Researcher: The target is a DprA winged helix domain-containing protein from Acidobacteriota, possibly a single domain of it, and the binder is a nanobody.

Target sequence: MRTVAKEHVAQPDDGESIDALLRRIIGEYREMPGLCLTAPQAQRLWHLDAAMCDCILAILVDQGFLIRTNRGLYVRRE

Starting nanobody: DVQLQASGGGSVQAGGSLRLSCVASQNGIKIYAMGWYRQVPGSQRERVALIALGRAHYAGSVEGRFTISRDNAKNSIYLQMNNLKPEDSAVYYCRAIARSGYWGQGTQVTVSS

Predicted structure:
């Protein structure tokens, strides 16, 4: 009865899709405030390819939600 | 609002090259990523190349043949397309990602056998 579609092809983007991803990821950090991820770990956790993951991380760092450490770890700005 | 102006499309023979250009004009909006997508009739747009966090990302089908570059001073990106194949024929779209995604108008690339 339930059908799950998996998409590997580039999808048309709109602002709603980016906003939805951001809200979900911010929510995950609220659930687990000590979450500490490399970019590859974030890709796996968030089910994003490398390109979109880099986009999301760039936004979250610029907005001051995350910090990127010298060692490439993305952590919540306290 | 981000406005995108793309150019450089056209027709070439297989094995040939083309260079696409895209200039973003913006009104104080920070752009986090820019890239190129393509679409053939009846299919969804596919990402061809994207620059984010200073890193270039490519679809597997174009890696080694296409090179994306960005000029931050001009808010421009370029796509150098070498060794073109008929399968590369598509409408190519420039995209900028800020808090929202923005699309340019498409430019047709046609590769003849």
């Amino acid at each position: 009865m339930r059908t799950v579609a998996k998409e590997h092809v580039a999808q048309p983007d709109d602002g709603e899709s980016i906003d939805a991803l951001l809200r979900r990821i911010i929510g995950e950090y609220r659930e687990m405030p000590g979450l500490c991820l490399t970019a590859p770990q974030a890709q796996r956790l968030w089910h994003l390819d490398a390109a979109m993951c880099d986009c999301i991380l760039a936004i979250l760092v610029d907005q001051g939600f995350l910090i990127r450490t010298n060692r490439g770890l993305y952590v919540r700005r306290e | 609002d981000v406005q995108l102006q793309a150019s450089g499309g056209g027709s070439v023979q297989a094995g040939g090259s083309l260079r696409l250009s895209c200039v973003a004009s913006q009104n104080g909006i920070k752009i986090y990523a820019m890239g190129w997508y393509r679409q053939v009739p009846g299919s969804q747009r596919e990402r061809v190349a994207l620059i984010a966090l200073g890193r270039a990302h490519y679809a597997g089908s174009v890696e080694g043949r296409f090179t994306i570059s960005r000029d931050n001073a001009k808010n421009s990106i370029y796509l150098q397309m070498n060794n073109l194949k008929p399968e590369d024929s598509a409408v190519y779209y420039c995209r900028a990602i800020a808090r929202s995604g923005y699309w340019g108008q498409g430019t047709q690339v046609t590769v003849s056998s």

Where is the site?

Modeller: Mostly on helices, where target Ile18, Ala51, Met52, Cys55, Ala58 and Ile59 form a nonpolar surface bordered by acidic Asp49, Asp54 and Asp62. Numbering is sequential along each chain, without an antibody scheme. The structures are computed, so every binding effect here is a prediction rather than a measurement.

Researcher: Each trial mutates the best design so far, the template. I only have budget for variants that improve binding. Does arginine 99 to leucine qualify?

Modeller: It qualifies; predicted binding goes up. In CDR3, arginine grazes target Gly15, Ile18, Asp19 and Gln63. Leucine's contacts are also light, but include target Leu22 and Ile59, which plausibly suit a nonpolar neighbor. The pose shifts, binder Tyr32 gains a hydrogen bond to target Gln63, and binder Ile97 meets target Met52. Leu99 enters the template.

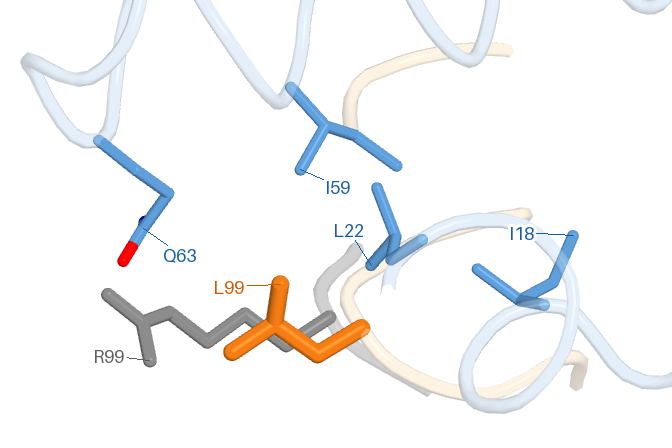
Arginine 99 to leucine, with the old side chain gray, the new orange, and target Ile18, Leu22, Ile59 and Gln63 blue. In every panel, a dashed line is a polar contact in that particular model; the discussion ignores those that don't recur across predictions.

Researcher: Is tyrosine 32 to glutamine expected to keep, gain or lose binding?

Modeller: Likely to lose it, heavily. This CDR1 tyrosine lies against target Ala58, Ile59 and Asp62, hydrogen bonding to Asp62 and Gln63. The variant has no reliable pose, suggesting that a polar group cannot replace the ring.

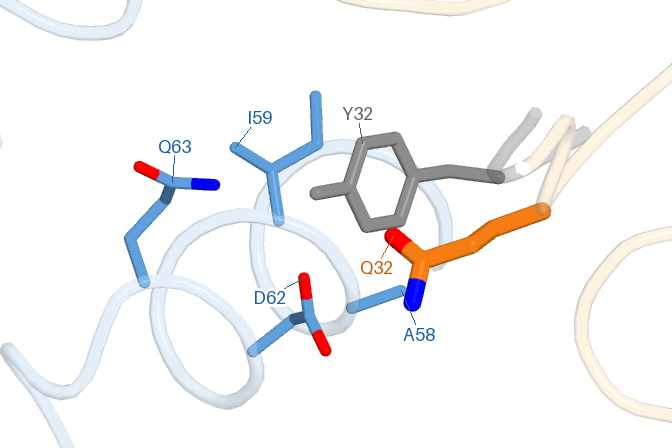
Tyrosine 32 to glutamine, overlaid on the template's pose, with target Ala58, Ile59, Asp62 and Gln63.

Researcher: Any binding benefit from leucine 50 to tyrosine, leucine 53 to valine and arginine 55 to isoleucine together?

Modeller: None; they are a large predicted liability. In the template's CDR2, Leu50 rests on target Ala51, Leu53 on target Asp54 and Ala58, and Arg55 forms a salt bridge with that aspartate. The variant cannot be placed confidently. Crowding or lost charge pairing may contribute, but no mutation is isolated.

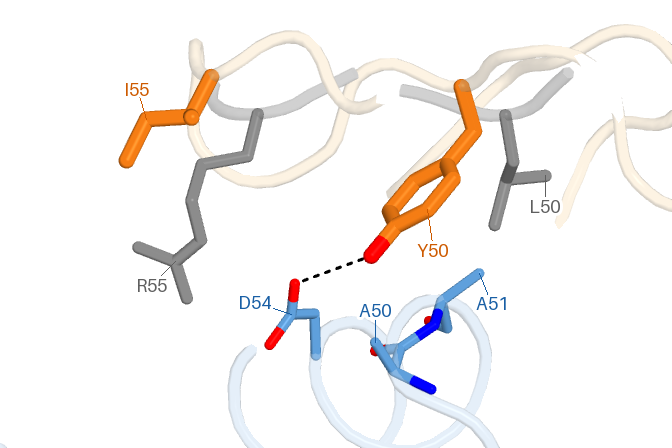
Leucine 50 to tyrosine and arginine 55 to isoleucine, with target Ala50, Ala51 and Asp54.

Researcher: Does lysine 30 to serine qualify as an improvement?

Modeller: It doesn't; predicted binding falls sharply. The CDR1 lysine packs against target Asp62 and forms a salt bridge with it. Serine is short and neutral, so losing that pairing may be why no dependable pose emerges.

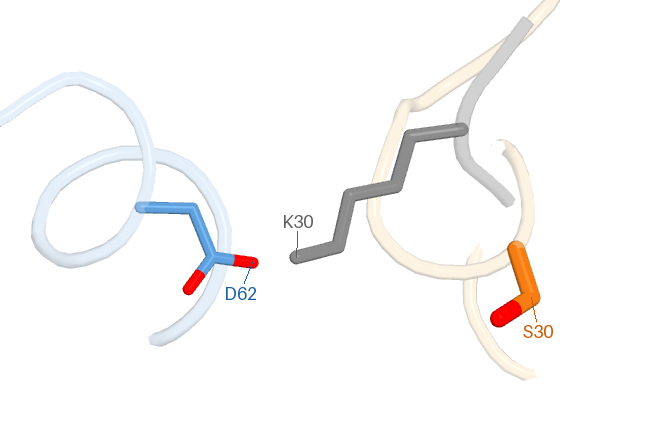
Lysine 30 to serine, with target Asp62.

Researcher: Should lysine 30 to tyrosine, leucine 53 to phenylalanine and leucine 99 to isoleucine keep, gain or lose binding?

Modeller: They are likely to lose a great deal, and the pose is uncertain. The charge facing target Asp62 goes, a bulky ring replaces the leucine on target Asp54 and Ala58, and position 99 changes its branching. The serine trial makes the lysine a suspect without clearing the others.

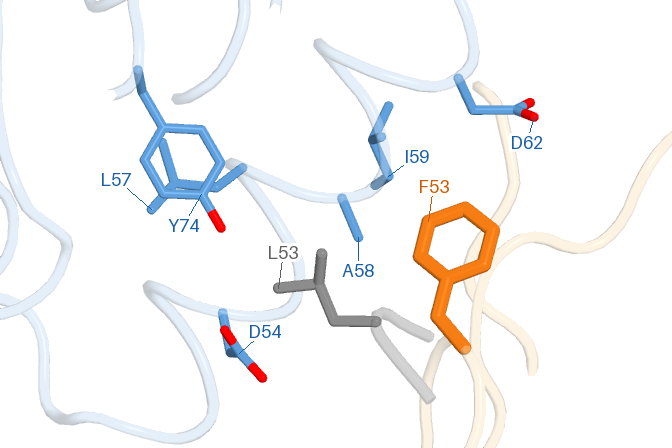
Leucine 53 to phenylalanine, with target Asp54, Leu57, Ala58 and Asp62.

Researcher: Any benefit from tyrosine 32 to proline?

Modeller: None; it is a severe liability in the model, with no convincing pose. Proline cannot supply the hydrogen bonds to target Asp62 and Gln63 or an aromatic face for Ile59, and it may distort CDR1.

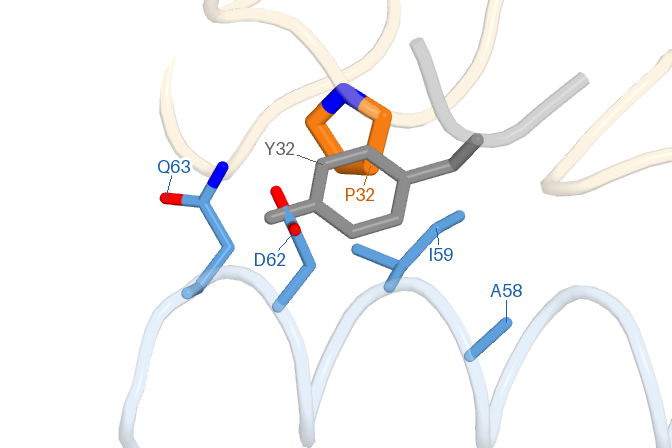
Tyrosine 32 to proline, with target Ala58, Ile59, Asp62 and Gln63.

Researcher: Do tyrosine 32 to arginine, arginine 95 to leucine and isoleucine 97 to lysine make my budget?

Modeller: They don't; computed binding drops steeply, and placement is unreliable. In CDR3, Arg95 has no consistent target contact, while Ile97 sits on target Ile18, Met52 and Cys55. Charges at 32 and 97 probably suit their nonpolar surroundings poorly, though the effects cannot be separated.

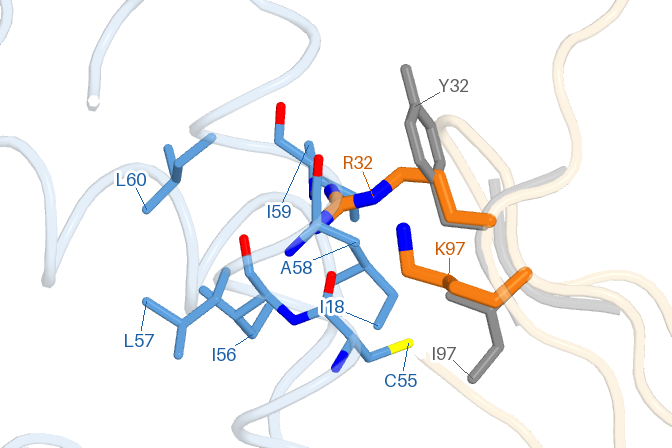
Tyrosine 32 to arginine and isoleucine 97 to lysine, overlaid on the template's pose, with target Ile18, Cys55, Ala58 and Ile59.

Researcher: Is histidine 57 to tyrosine expected to keep, gain or lose binding?

Modeller: Likely to gain, so it joins the template. Both rings at this CDR2 position cover target Ala50 and Ala51. The pose moves, and target Asp54 loses the histidine's hydrogen bond and its packing with binder Ala52. These contacts don't explain the gain.

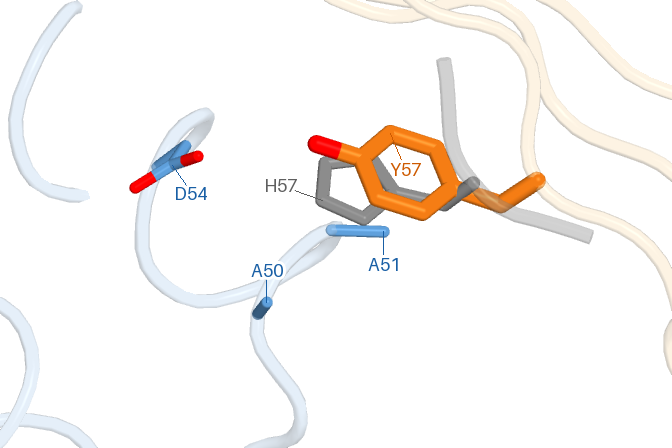
Histidine 57 to tyrosine, with target Ala50, Ala51 and Asp54.

Researcher: Any binding benefit from tyrosine 32 to valine?

Modeller: None; it is a predicted liability. Valine still meets target Ala58 and Ile59 but gives up the packing and hydrogen bond with Asp62, and binder Ile97 leaves target Met52. Nonpolar contact alone seems insufficient here.

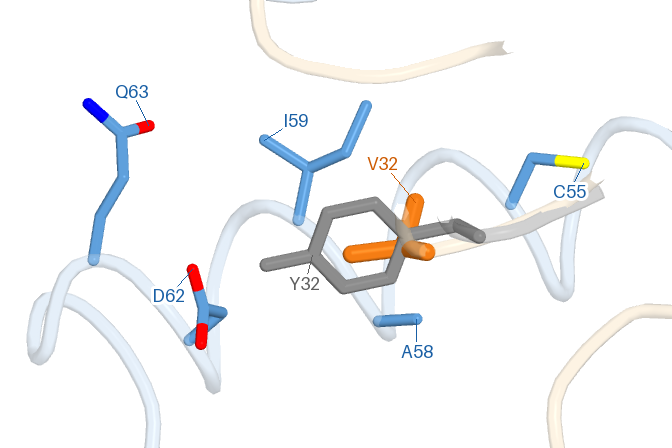
Tyrosine 32 to valine, with target Ala58, Ile59 and Asp62.

Researcher: Do tyrosine 32 to tryptophan, serine 100 to tyrosine and glycine 101 to alanine qualify?

Modeller: They don't; modelled binding goes far down, without a trustworthy pose. Tryptophan lacks tyrosine's hydroxyl, a likely partner for target Asp62, and the original CDR3 residues only brush target Ile18. All three mutations add bulk, so crowding is possible at any of them.

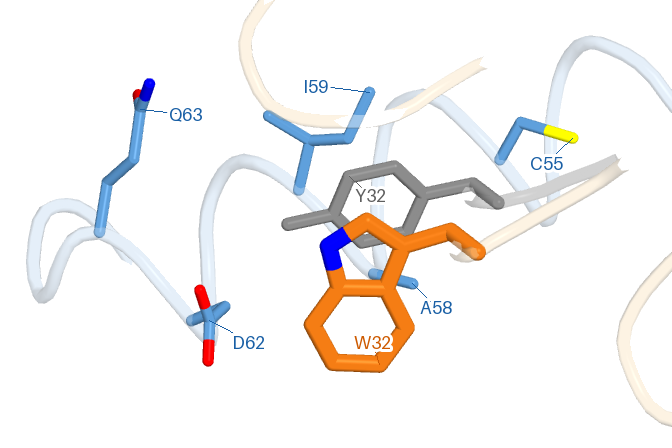
Tyrosine 32 to tryptophan, with target Ala58, Ile59, Asp62 and Gln63.

Researcher: Would glycine 101 to histidine keep, gain or lose binding?

Modeller: Likely to lose a lot. Glycine skims target Ile18, and histidine adds only a faint touch on Glu16. The pose shifts and binder Leu99 no longer packs against target Gln63. CDR3 may need glycine's small size or flexibility.

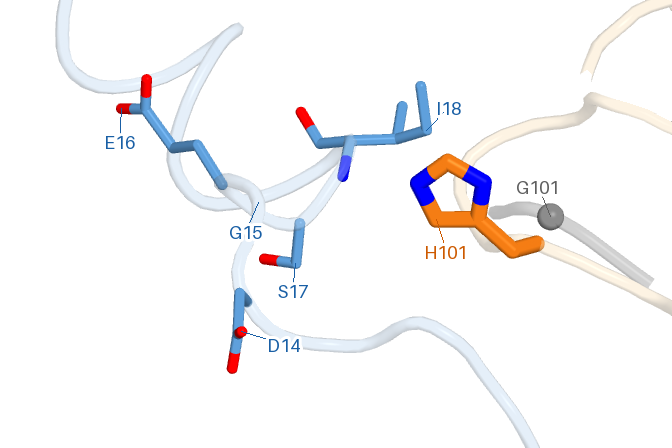
Glycine 101 to histidine, with target Glu16, Ser17 and Ile18.

Researcher: Any benefit from isoleucine 97 to tyrosine?

Modeller: None; the predicted loss is large. Tyrosine meets the same target residues, Ile18, Met52 and Cys55, but the nanobody repositions. The contacts alone don't explain it; perhaps this patch fits a compact aliphatic group better.

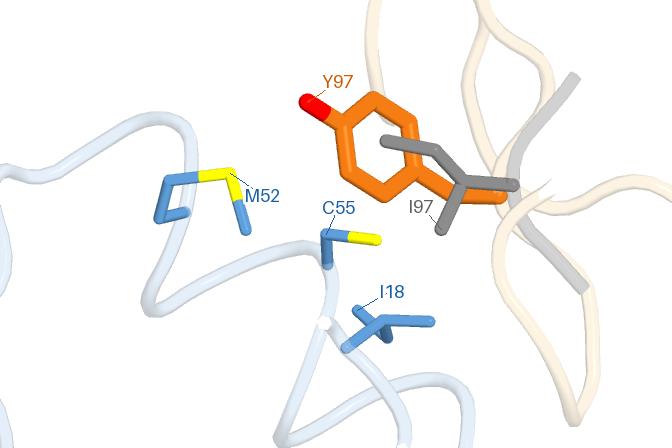
Isoleucine 97 to tyrosine, with target Ile18, Met52 and Cys55.

Researcher: Does alanine 52 to valine earn a place in the budget?

Modeller: It does; predicted binding rises. The CDR2 alanine hardly reaches target Ala51, whereas valine packs against target Asp54 and Cys55, apparently filling spare room. Binder Tyr32 loses its packing on target Ala58, but Val52 is carried forward.

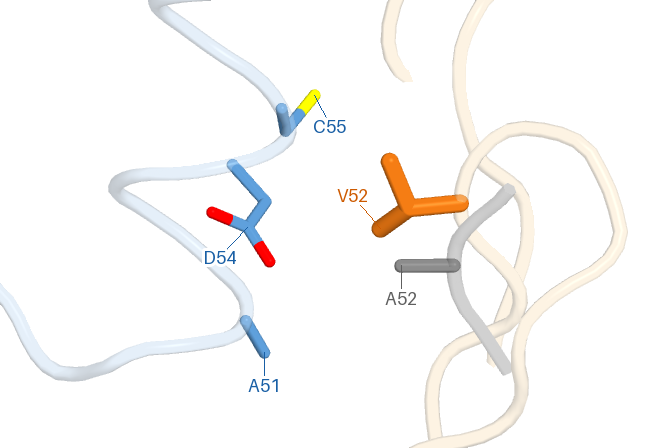
Alanine 52 to valine, with target Ala51, Asp54 and Cys55.

Researcher: Is tyrosine 57 to threonine expected to keep, gain or lose binding?

Modeller: Likely to lose. In the current template, Tyr57 covers target Ala50, Ala51 and Asp54 and hydrogen bonds to that aspartate. Threonine only grazes Ala51, probably for lack of reach. Despite some new packing elsewhere, binder Lys30 and Leu50 lose packing, and Tyr32 loses its hydrogen bond to target Gln63.

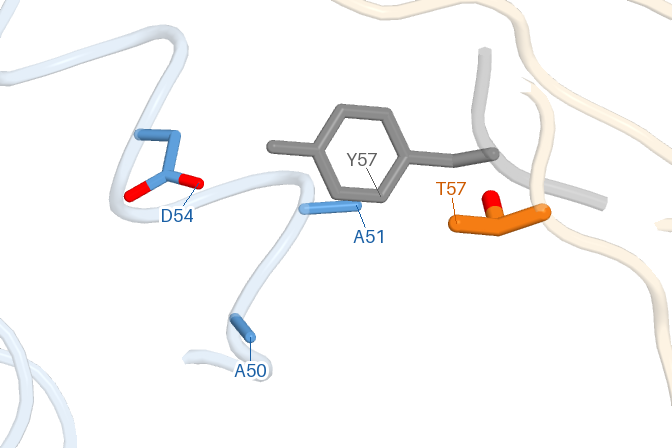
Tyrosine 57 to threonine, with target Ala50, Ala51 and Asp54.

Researcher: Any binding benefit from leucine 99 to tyrosine?

Modeller: None; it is a modelled liability. Leucine now rests against target Gln63, and tyrosine adds Leu22 and Ile59. The wider contact doesn't account for the loss, though a rigid ring may fit awkwardly.

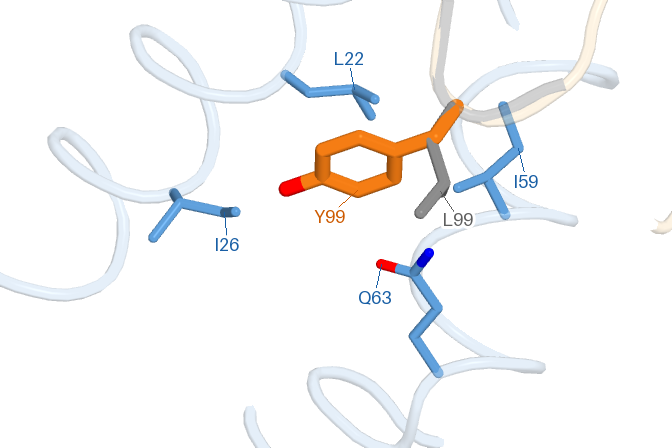
Leucine 99 to tyrosine, with target Leu22, Ile26, Ile59 and Gln63.

Researcher: Does leucine 99 to methionine qualify?

Modeller: It doesn't; predicted binding is about flat. Methionine keeps target Gln63 and adds Leu22 in a shifted pose. A flexible nonpolar chain of similar size seems tolerated, and the template retains leucine.

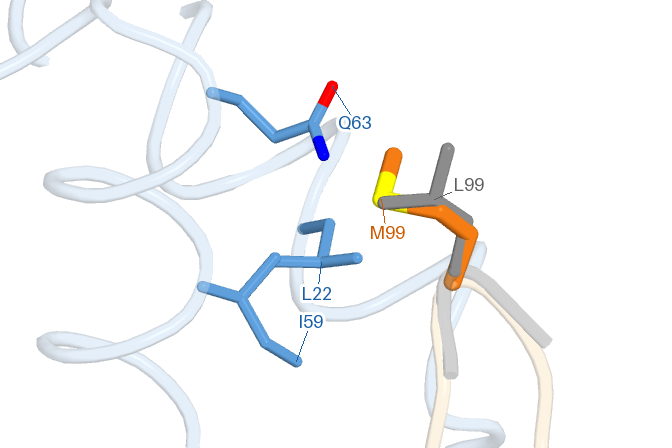
Leucine 99 to methionine, with target Leu22, Ile59 and Gln63.

Researcher: Should lysine 30 to arginine, leucine 50 to isoleucine and leucine 99 to proline keep, gain or lose binding?

Modeller: Likely to lose. Arginine preserves the salt bridge to target Asp62, but isoleucine scarcely reaches target Ala51, and proline trades target Gln63 for Ile59. As the pose moves, binder Tyr32 and Val52 gain packing, while Tyr32's hydrogen bond to target Gln63 and Tyr57's packing on target Asp54 disappear. No single mutation can be blamed.

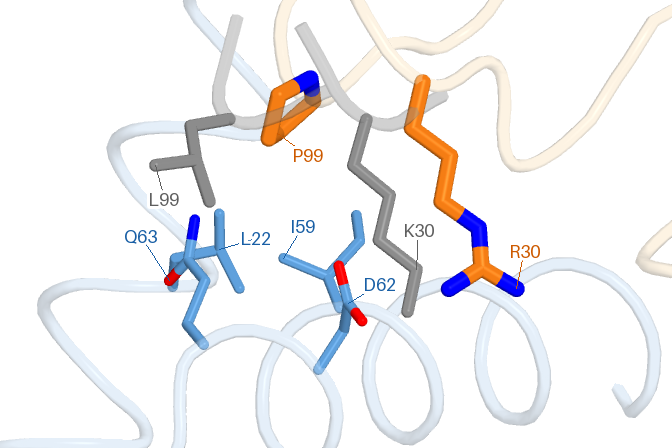
Leucine 99 to proline and lysine 30 to arginine, with target Ile59, Asp62 and Gln63.

Researcher: Any benefit from leucine 99 to arginine, the starting residue?

Modeller: None; it is a major predicted liability. Leucine packs against target Gln63, whereas the arginine variant has no credible pose. This agrees with the first trial and suggests that a positive charge fits poorly near target Leu22 and Ile59.

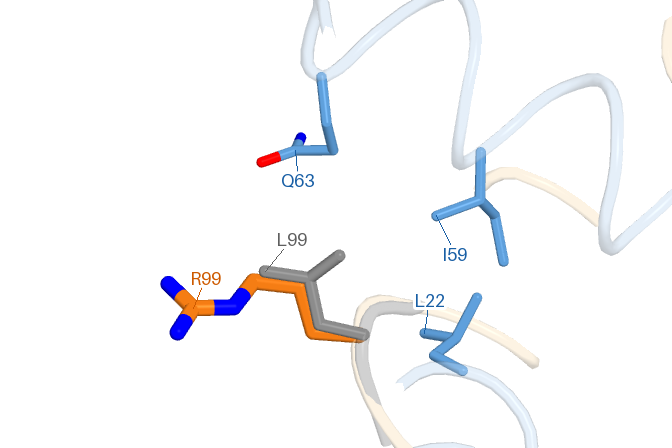
Leucine 99 to arginine, overlaid on the template's pose, with target Leu22, Ile59 and Gln63.

Researcher: Do glycine 54 to aspartate, alanine 56 to proline and serine 100 to arginine qualify?

Modeller: They qualify; predicted binding goes up, and all three are kept. Binder positions 54 and 56, in CDR2, make no lasting target contact before or after. Arg100 brushes target Asp19 as well as the Ile18 that serine touched. Charge attraction or a stiffer CDR2 might help, but the contacts don't settle it.

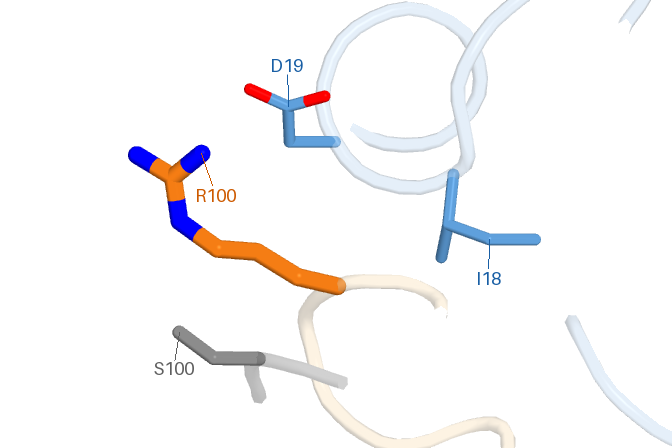
Serine 100 to arginine, with target Ile18 and Asp19.

Researcher: Which design is best overall?

Modeller: That variant, predicted to bind far better than the start, with a confidently modelled interface. It carries Val52, Asp54, Pro56, Tyr57, Leu99 and Arg100.

Final nanobody: DVQLQASGGGSVQAGGSLRLSCVASQNGIKIYAMGWYRQVPGSQRERVALIVLDRPYYAGSVEGRFTISRDNAKNSIYLQMNNLKPEDSAVYYCRAIALRGYWGQGTQVTVSS

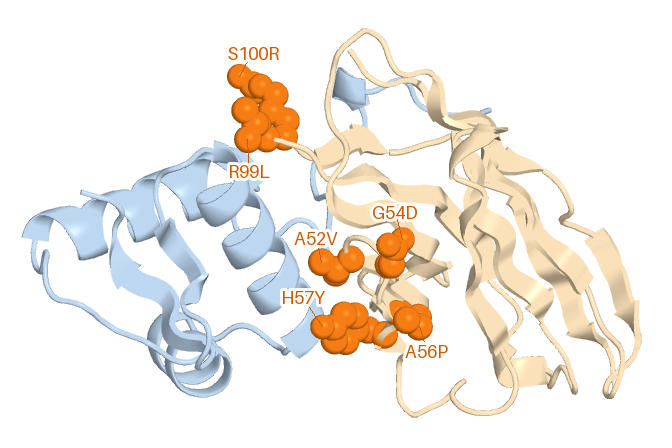
The final complex, with the target pale blue, the binder pale orange, and side chains that differ from the start as orange spheres.

Researcher: What does this target want from a binder?

Modeller: The predictions favor closely fitted nonpolar side chains in the middle: binder Ile97 on target Ile18, Met52 and Cys55, valine at 52 against target Asp54 and Cys55, and leucine or methionine at 99 beside target Gln63. Along the acidic border, they favor a positive charge at 30 for target Asp62, and tyrosines at 32 and 57 that both pack and hydrogen bond, to target Asp62 and Asp54 respectively.

Binder Leu50 and Leu53 cover target Ala51 and Ala58, and framework Arg47 pairs with target Asp49, though no trial isolates them. Binder Asp54, Pro56 and Arg100 are favored only as a set.

The predictions argue against replacing Tyr32, small side chains at 30 or 57, tyrosine at 97 or 99, arginine at 99 and histidine at 101. Touching more of the target does not by itself improve predicted binding.